# Designing a minibinder against an RVT_3 domain-containing protein

The target is an RVT_3 domain-containing protein from Cephalotus follicularis.

Target sequence: METIRLWVILVSGSGAGLVLTSPDGWTLEYALRFGFKTTNNEAEWEALIAGLTITKHLEVQKVEASSDSQLVVGMVSGEYKAREYNMATYLAHVQNLKSAFVTPQIGKGMSHRTILQKT

Starting binder: QVPLEFLEDGGAVLRDLDSGTKYIFIRQPNEVAIFRVKNGERERRVFKTKRSAKRYLYRRAPKARKLVDLAVNQVFAYPQ

Co-folded model of the target and the binder:
């Protein structure tokens, strides 16, 4: 059963990055461009949602998603409460996307900030 | 399910309703990756030009030519 690893890599400014890898060796580098600047928290949510959406379309059963956002990871885990309506909307979207996978994992993995610095 | 969906990141999902095959377009630097997905099986190909991507898709989804044109034109036009 194939596991896709998804890293959300937030580059400063009006964009964010995604890196998806598969155990059979392909890698996708995937850039998001926003039409205007967002907060870093909004960019982290948008990138995670985009990555999960693509992974869902690939019809894989297992996904391991990594985010450097303590807020996003904490809200998804239930450690933090989403008290603001826009954050609750993002969280609900992520929880819905998770239901498409048999084994969704969303958390702090190994940091990939080093990947952005090397590329 | 809609037969053609554009993603906010410049990609697209094209569903060939005849075959049940799904084509996922991923915009990458200097190329477009297309995943052909059916029954959980995935095949990845990369295309540097609209012409080569259209030729690939016309053969496989001949009844979806208008939707192929829309998807390929939009994804390749997406700014990098």
């Amino acid at each position: 059963m194939e596991t896709i690893r998804l890293w959300v890599i937030l580059v400063s400014g009006s964009g964010a990055g995604l890196v998806l890898t598969s155990p059979d060796g392909w890698t996708l580098e995937y850039a998001l461009r926003f039409g205007f600047k967002t907060t870093n928290n909004e960019a982290e949510w948008e990138a995670l949602i985009a990555g999960l959406t693509i992974t869902k379309h690939l019809e894989v059963q297992k996904v391991e998603a990594s985010s450097d956002s303590q807020l996003v990871v904490g809200m998804v885990s239930g450690e933090y409460k989403a008290r603001e309506y826009n954050m609750a909307t993002y969280l609900a979207h992520v929880q819905n996307l998770k239901s498409a996978f048999v084994t969704p994992q969303i958390g702090k993995g190994m940091s990939h900030r080093t990947i952005l610095q090397k590329t | 399910q809609v037969p053609l969906e554009f993603l906010e990141d410049g990609g697209a999902v094209l569903r060939d309703l005849d075959s049940g095959t799904k084509y996922i377009f991923i915009r990458q630097p200097n190329e477009v990756a297309i995943f052909r997905v059916k029954n959980g099986e995935r095949e990845r190909r990369v295309f540097k030009t609209k012409r080569s991507a259209k030729r690939y898709l016309y053969r496989r989804a001949p009844k979806a030519r208008k939707l192929v044109d829309l998807a390929v034109n939009q994804v390749f036009a997406y700014p990098q």

Nothing here is measured in a laboratory: every structure and outcome is a computed prediction.

## Design 1

Problem: Does the binder change R15E+K22L raise, lower or preserve predicted binding relative to the reference, meaning the best design so far (for now, the starting binder)?

Solution: It lowers it sharply. In the reference, binder Lys22 forms a salt bridge with target Glu59 and a hydrogen bond to target His57's backbone, while binder Arg15 grazes that histidine. The variant has no reliable placement. Leucine cannot supply lysine's polar interactions, but either mutation could be responsible.

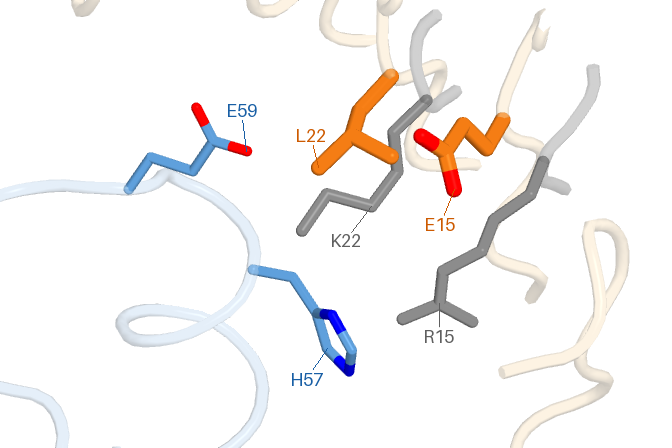
R15E+K22L with target His57 and Glu59, showing old side chains in gray, new ones in orange and target residues in blue. Each close-up shows one of several predicted models, with close polar atoms joined by dashes; the text goes by what most predictions agree on, which may be fewer bonds.

## Design 2

Problem: Is R27N+R44A predicted to bind more strongly than the reference?

Solution: No, far more weakly. Binder Arg27 only brushes target Tyr30, and binder Arg44 skims target Trp26, Thr27 and Leu28. Such light contacts do not explain why no convincing complex emerges.

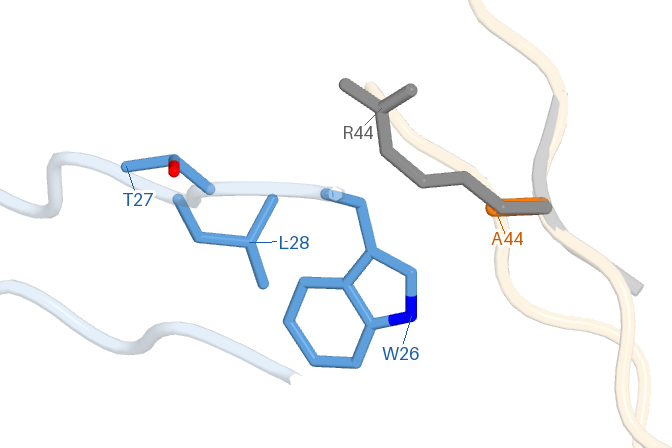
R44A laid onto the earlier pose, with target Trp26, Thr27 and Leu28.

## Design 3

Problem: Is Q28S+A33F expected to bind worse than the reference?

Solution: No, better, and it becomes the reference. Binder Gln28 rests against target Leu28, whereas its serine replacement hydrogen-bonds to target Ala31's backbone. Binder Phe33 covers target Leu28 and Tyr30, a nonpolar patch that alanine hardly reaches. Both mutations plausibly help, but neither is tested alone.

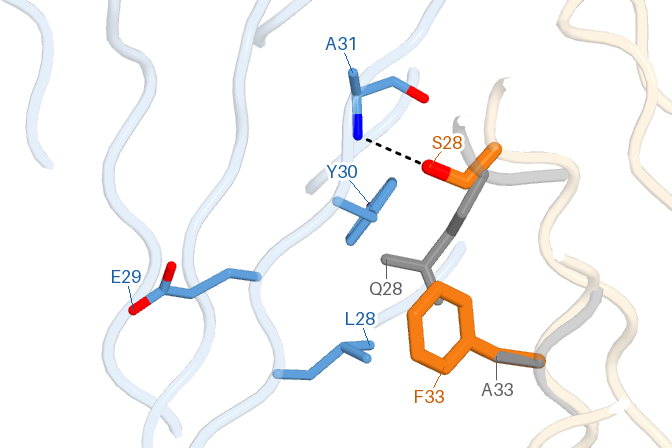
Q28S+A33F with target Leu28 through Ala31, the old binder overlaid on the new pose.

## Design 4

Problem: How does V37L rate for predicted binding?

Solution: Neutral, most likely, so the reference stays. Binder Val37 and its leucine replacement both lie against target Leu58 and Glu59, suggesting room for a slightly larger nonpolar side chain but no reward for it.

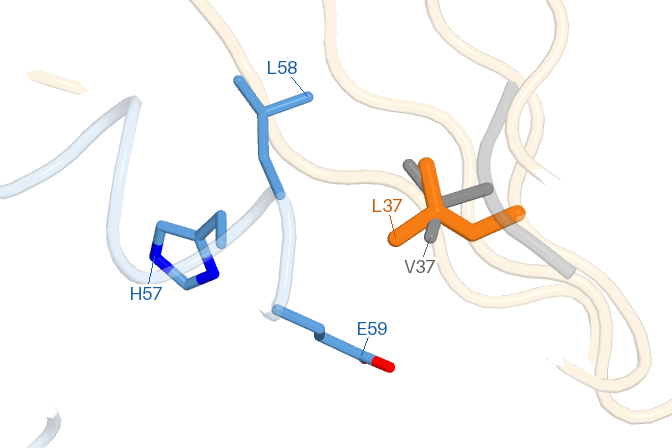
V37L with target His57, Leu58 and Glu59.

## Design 5

Problem: Does I26Y+F33I leave predicted affinity intact?

Solution: No, it drops steeply. Binder Ile26 normally meets target Tyr30 and Ile54, and binder Phe33 meets target Leu28 and Tyr30. The variant cannot be placed with confidence. Tyrosine may crowd this hydrophobic patch, or isoleucine may cover it less well than the phenyl ring.

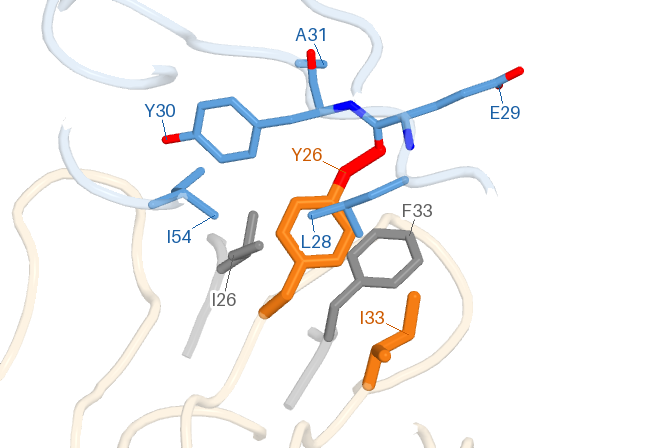
I26Y+F33I with target Leu28, Tyr30 and Ile54.

## Design 6

Problem: Does V37T+V68I raise, lower or preserve modelled binding?

Solution: It lowers it greatly, leaving no dependable pose. Threonine puts a hydroxyl where binder Val37 touches target Leu58 and Glu59, which may be costly to bury. Binder Val68 has no lasting target contact, though enlarging this helix residue could disturb the fold.

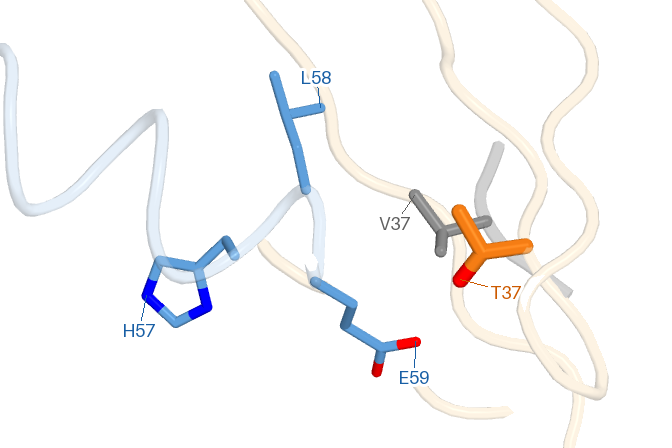
V37T with target His57, Leu58 and Glu59.

## Design 7

Problem: Is P79L a stronger predicted binder than the reference?

Solution: No, weaker. Neither residue at this loop position contacts the target steadily, yet binder Tyr78 loses its hydrogen bonds to the backbone of target Arg33 and Gly35. Proline's rigidity may hold its neighbour in place.

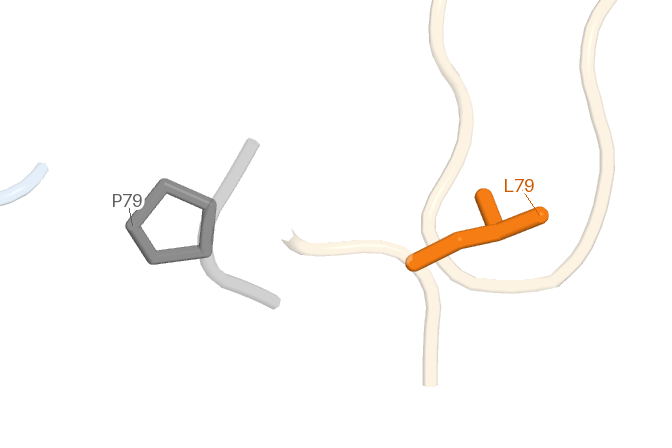
P79L, with the old binder laid onto the new pose.

## Design 8

Problem: Is V13N predicted to bind worse than the reference?

Solution: Yes, worse. Binder Val13 sits against target His57, whereas asparagine hydrogen-bonds to target Glu29 in a different pose. The new polar bonds apparently do not make up for the original arrangement.

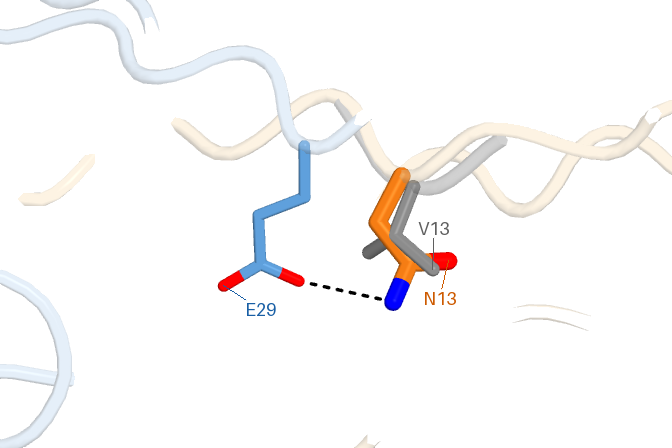
V13N with target Glu29, the old binder overlaid on the new pose.

## Design 9

Problem: How does V37R rate for expected binding?

Solution: Very harmful, most likely. Binder Val37 touches target Leu58 and Glu59, but arginine finds no steady partner, despite that glutamate's opposite charge. The pose shifts, and binder Arg42 stops packing against target Leu58. Arginine is probably too long or too polar here.

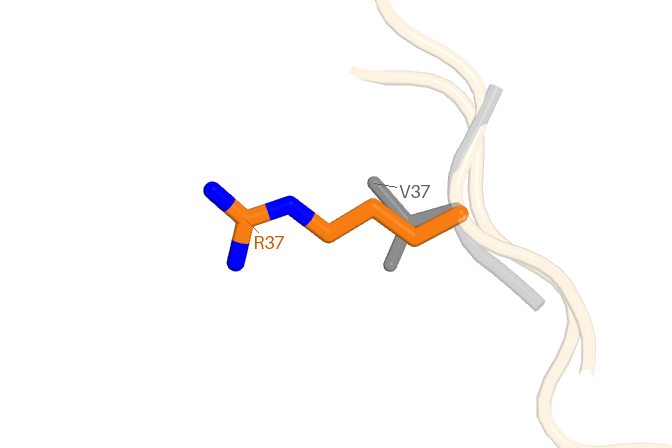
V37R, with the old binder laid onto the new pose.

## Design 10

Problem: Does D9G leave computed affinity intact?

Solution: No, it actually increases, giving a new reference. Binder Asp9 leans on target Leu32, which glycine merely grazes. However, binder Glu8 gains a hydrogen bond from its backbone to target Tyr30 and no longer sits near the like-charged target Glu46. Binder Ser28 also bonds to target Glu29's backbone. A more flexible, less acidic loop may settle more comfortably.

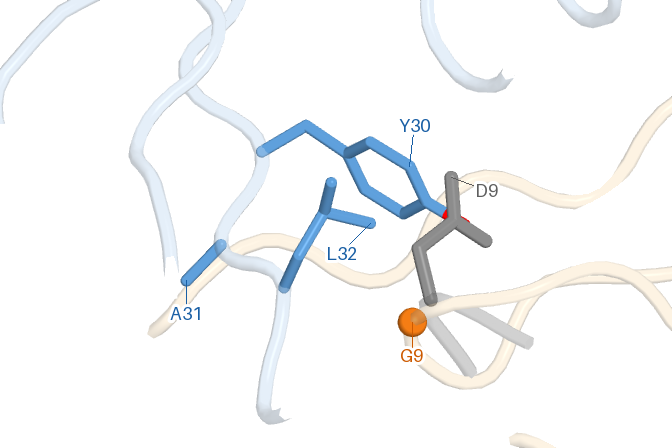
D9G with target Tyr30, Ala31 and Leu32, the old binder overlaid on the new pose.

## Design 11

Problem: Does R42F+P79Q raise, lower or preserve predicted binding?

Solution: It lowers it. Binder Arg42 forms a salt bridge with target Glu2 and hydrogen-bonds to the backbone of target Leu58 and Glu59, at a helix end. Phenylalanine fills the site and reaches target Trp26, but makes none of these bonds. Removing binder Pro79, already costly in design 7, may contribute.

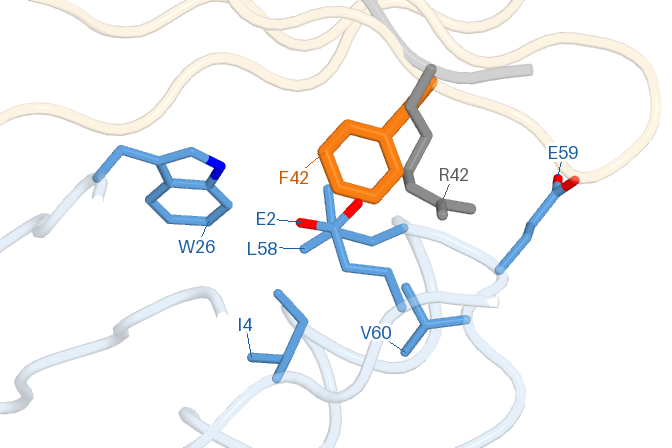
R42F with target Glu2, Trp26, Leu58, Glu59 and Val60.

## Design 12

Problem: Is E8P+I24L expected to bind more strongly than the reference?

Solution: No, about equally, so neither mutation is kept. Binder Pro8 retains the hydrogen bond to target Tyr30, which uses the binder's backbone. Binder Leu24 adds target Leu58 to isoleucine's contact with target His57, without evident net benefit.

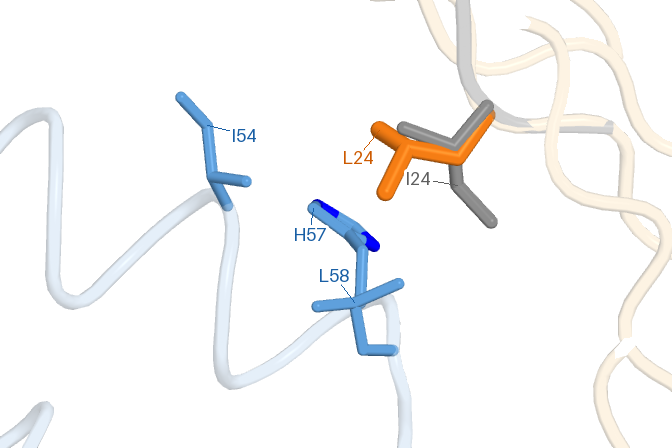
I24L with target Ile54, His57 and Leu58.

## Design 13

Problem: Is T21I+I24L a worse predicted binder than the reference?

Solution: No, it is better, and both mutations carry forward. Binder Leu24 again reaches target Leu58, binder Lys22 gains a hydrogen bond to target His57, and binder Gly40's backbone bonds to target Glu59. Binder position 21 has no steady target contact before or after. Comparison with design 12 hints that isoleucine helps indirectly, perhaps by stabilizing its strand, although E8P could have masked a benefit of I24L.

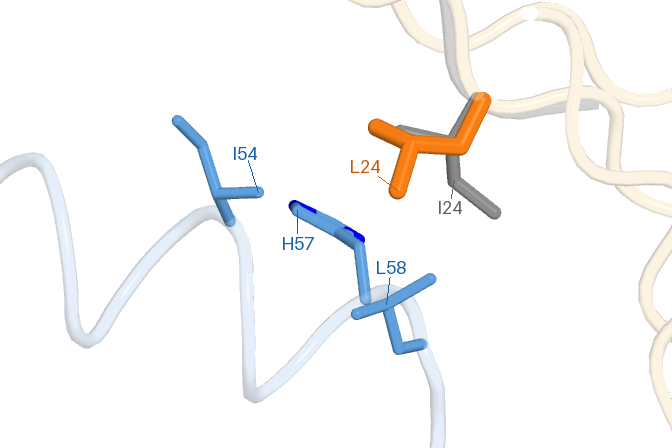
I24L with target Ile54, His57 and Leu58.

## Design 14

Problem: How does S28Q+R44P rate for modelled binding?

Solution: Very harmful, most likely. Binder Ser28's bond to target Glu29's backbone and binder Arg44's contact with target Trp26 vanish as the pose changes. Proline may disrupt its strand, and glutamine, tolerated in the starting binder, may no longer fit.

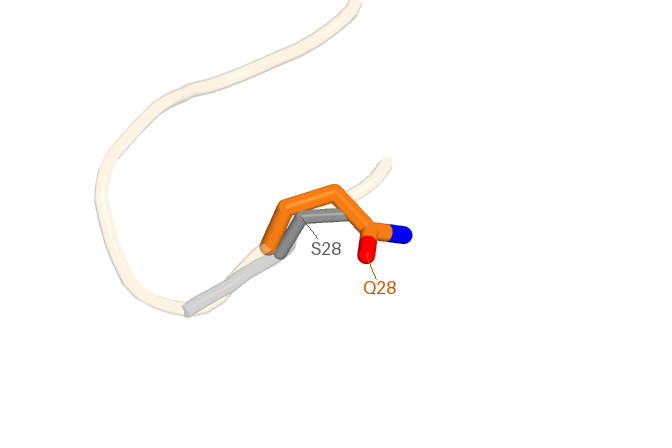
S28Q, with the old binder laid onto the new pose.

## Design 15

Problem: Does R15S+R42I leave predicted affinity intact?

Solution: No, it falls sharply. Binder Ile42 still touches target Leu58 but lacks arginine's salt bridge and hydrogen bonds, while binder Ser15 gives up a faint contact with target His57. The lost polar bonds seem the likelier cause, though design 1 also fares badly without binder Arg15.

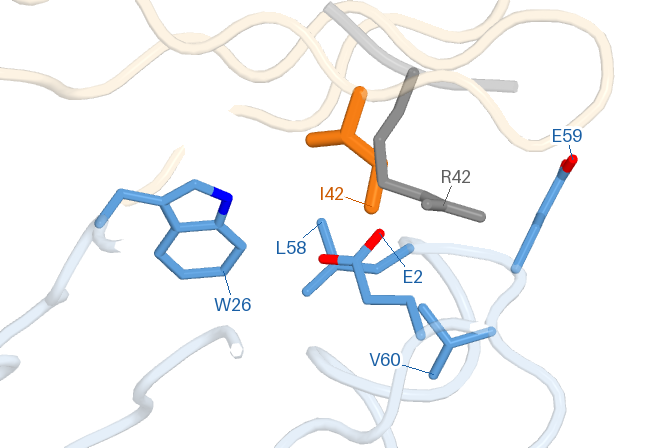
R42I with target Glu2, Trp26, Leu58, Glu59 and Val60.

## Design 16

Problem: Does G40E+R44E raise, lower or preserve computed binding?

Solution: It lowers it. Binder Glu40 keeps the backbone bond to target Glu59, and binder Glu44 still meets target Trp26, so the contacts do not explain the decline. Added negative charge may be unwelcome near target Glu2 and Glu59.

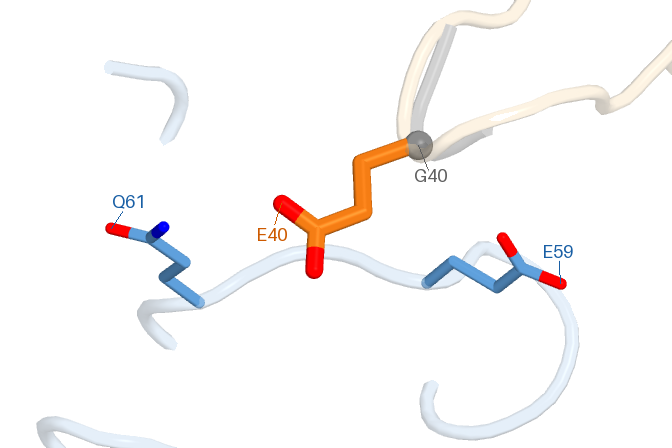
G40E with target Glu59 and Gln61.

## Design 17

Problem: Is E8Y+R42V a stronger predicted binder than the reference?

Solution: No, far weaker. In a different pose, binder Tyr8 trades the bond to target Tyr30 for contacts with target Gly15, Ala16, Ala31 and Arg33. Binder Val42 keeps none of arginine's interactions. Losing that anchor may let the binder move, or tyrosine may force the move.

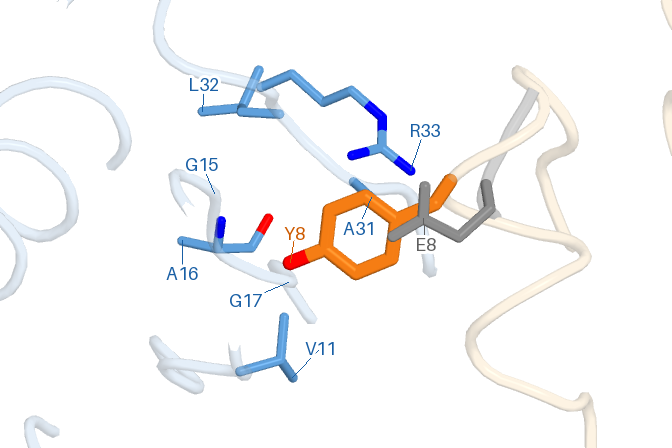
E8Y with target Gly15, Ala16, Ala31 and Arg33, the old binder overlaid on the new pose.

## What the predictions favor

The best overall is design 13, which carries D9G+T21I+I24L+Q28S+A33F and is predicted to bind far better than the start.

Final binder: QVPLEFLEGGGAVLRDLDSGIKYLFIRSPNEVFIFRVKNGERERRVFKTKRSAKRYLYRRAPKARKLVDLAVNQVFAYPQ

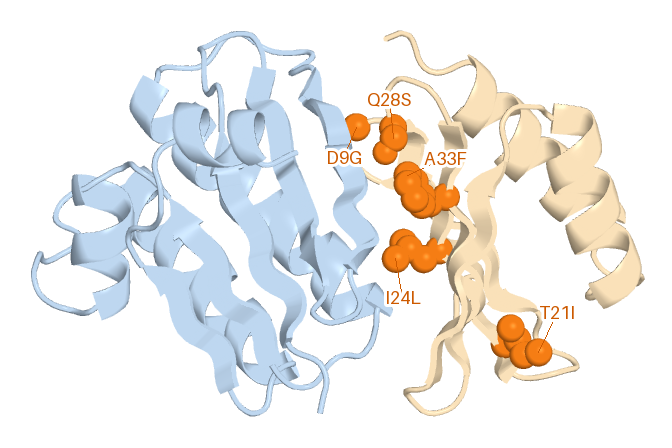
The final complex, with the target pale blue, the binder pale orange and side chains that differ from the start as orange spheres.

The predictions favor a nonpolar face on the binder's strands. Aliphatic binder Val13, Leu24 and Ile26 meet the target helix at Ile54, His57 and Leu58, while aromatic binder Phe33 and Phe35 together cover target Trp26 and Leu28. Binder position 37 accepts valine or leucine.

Around this face, they favor positive binder Lys22 and Arg42 opposite target Glu59 and Glu2 respectively, although neither is mutated alone. Along the target strand, the favored binder has a small hydrogen-bonding Ser28, a flexible Gly9 and a Pro79 that appears to position its own Tyr78.

They argue against asparagine at binder position 13, arginine at 37 and leucine at 79. Less certainly, since the mutations come in pairs, they also disfavor crowding binder position 26, shrinking 33, putting proline at 44, adding acids at 40 and 44, or trading the salt bridges for hydrophobic contact.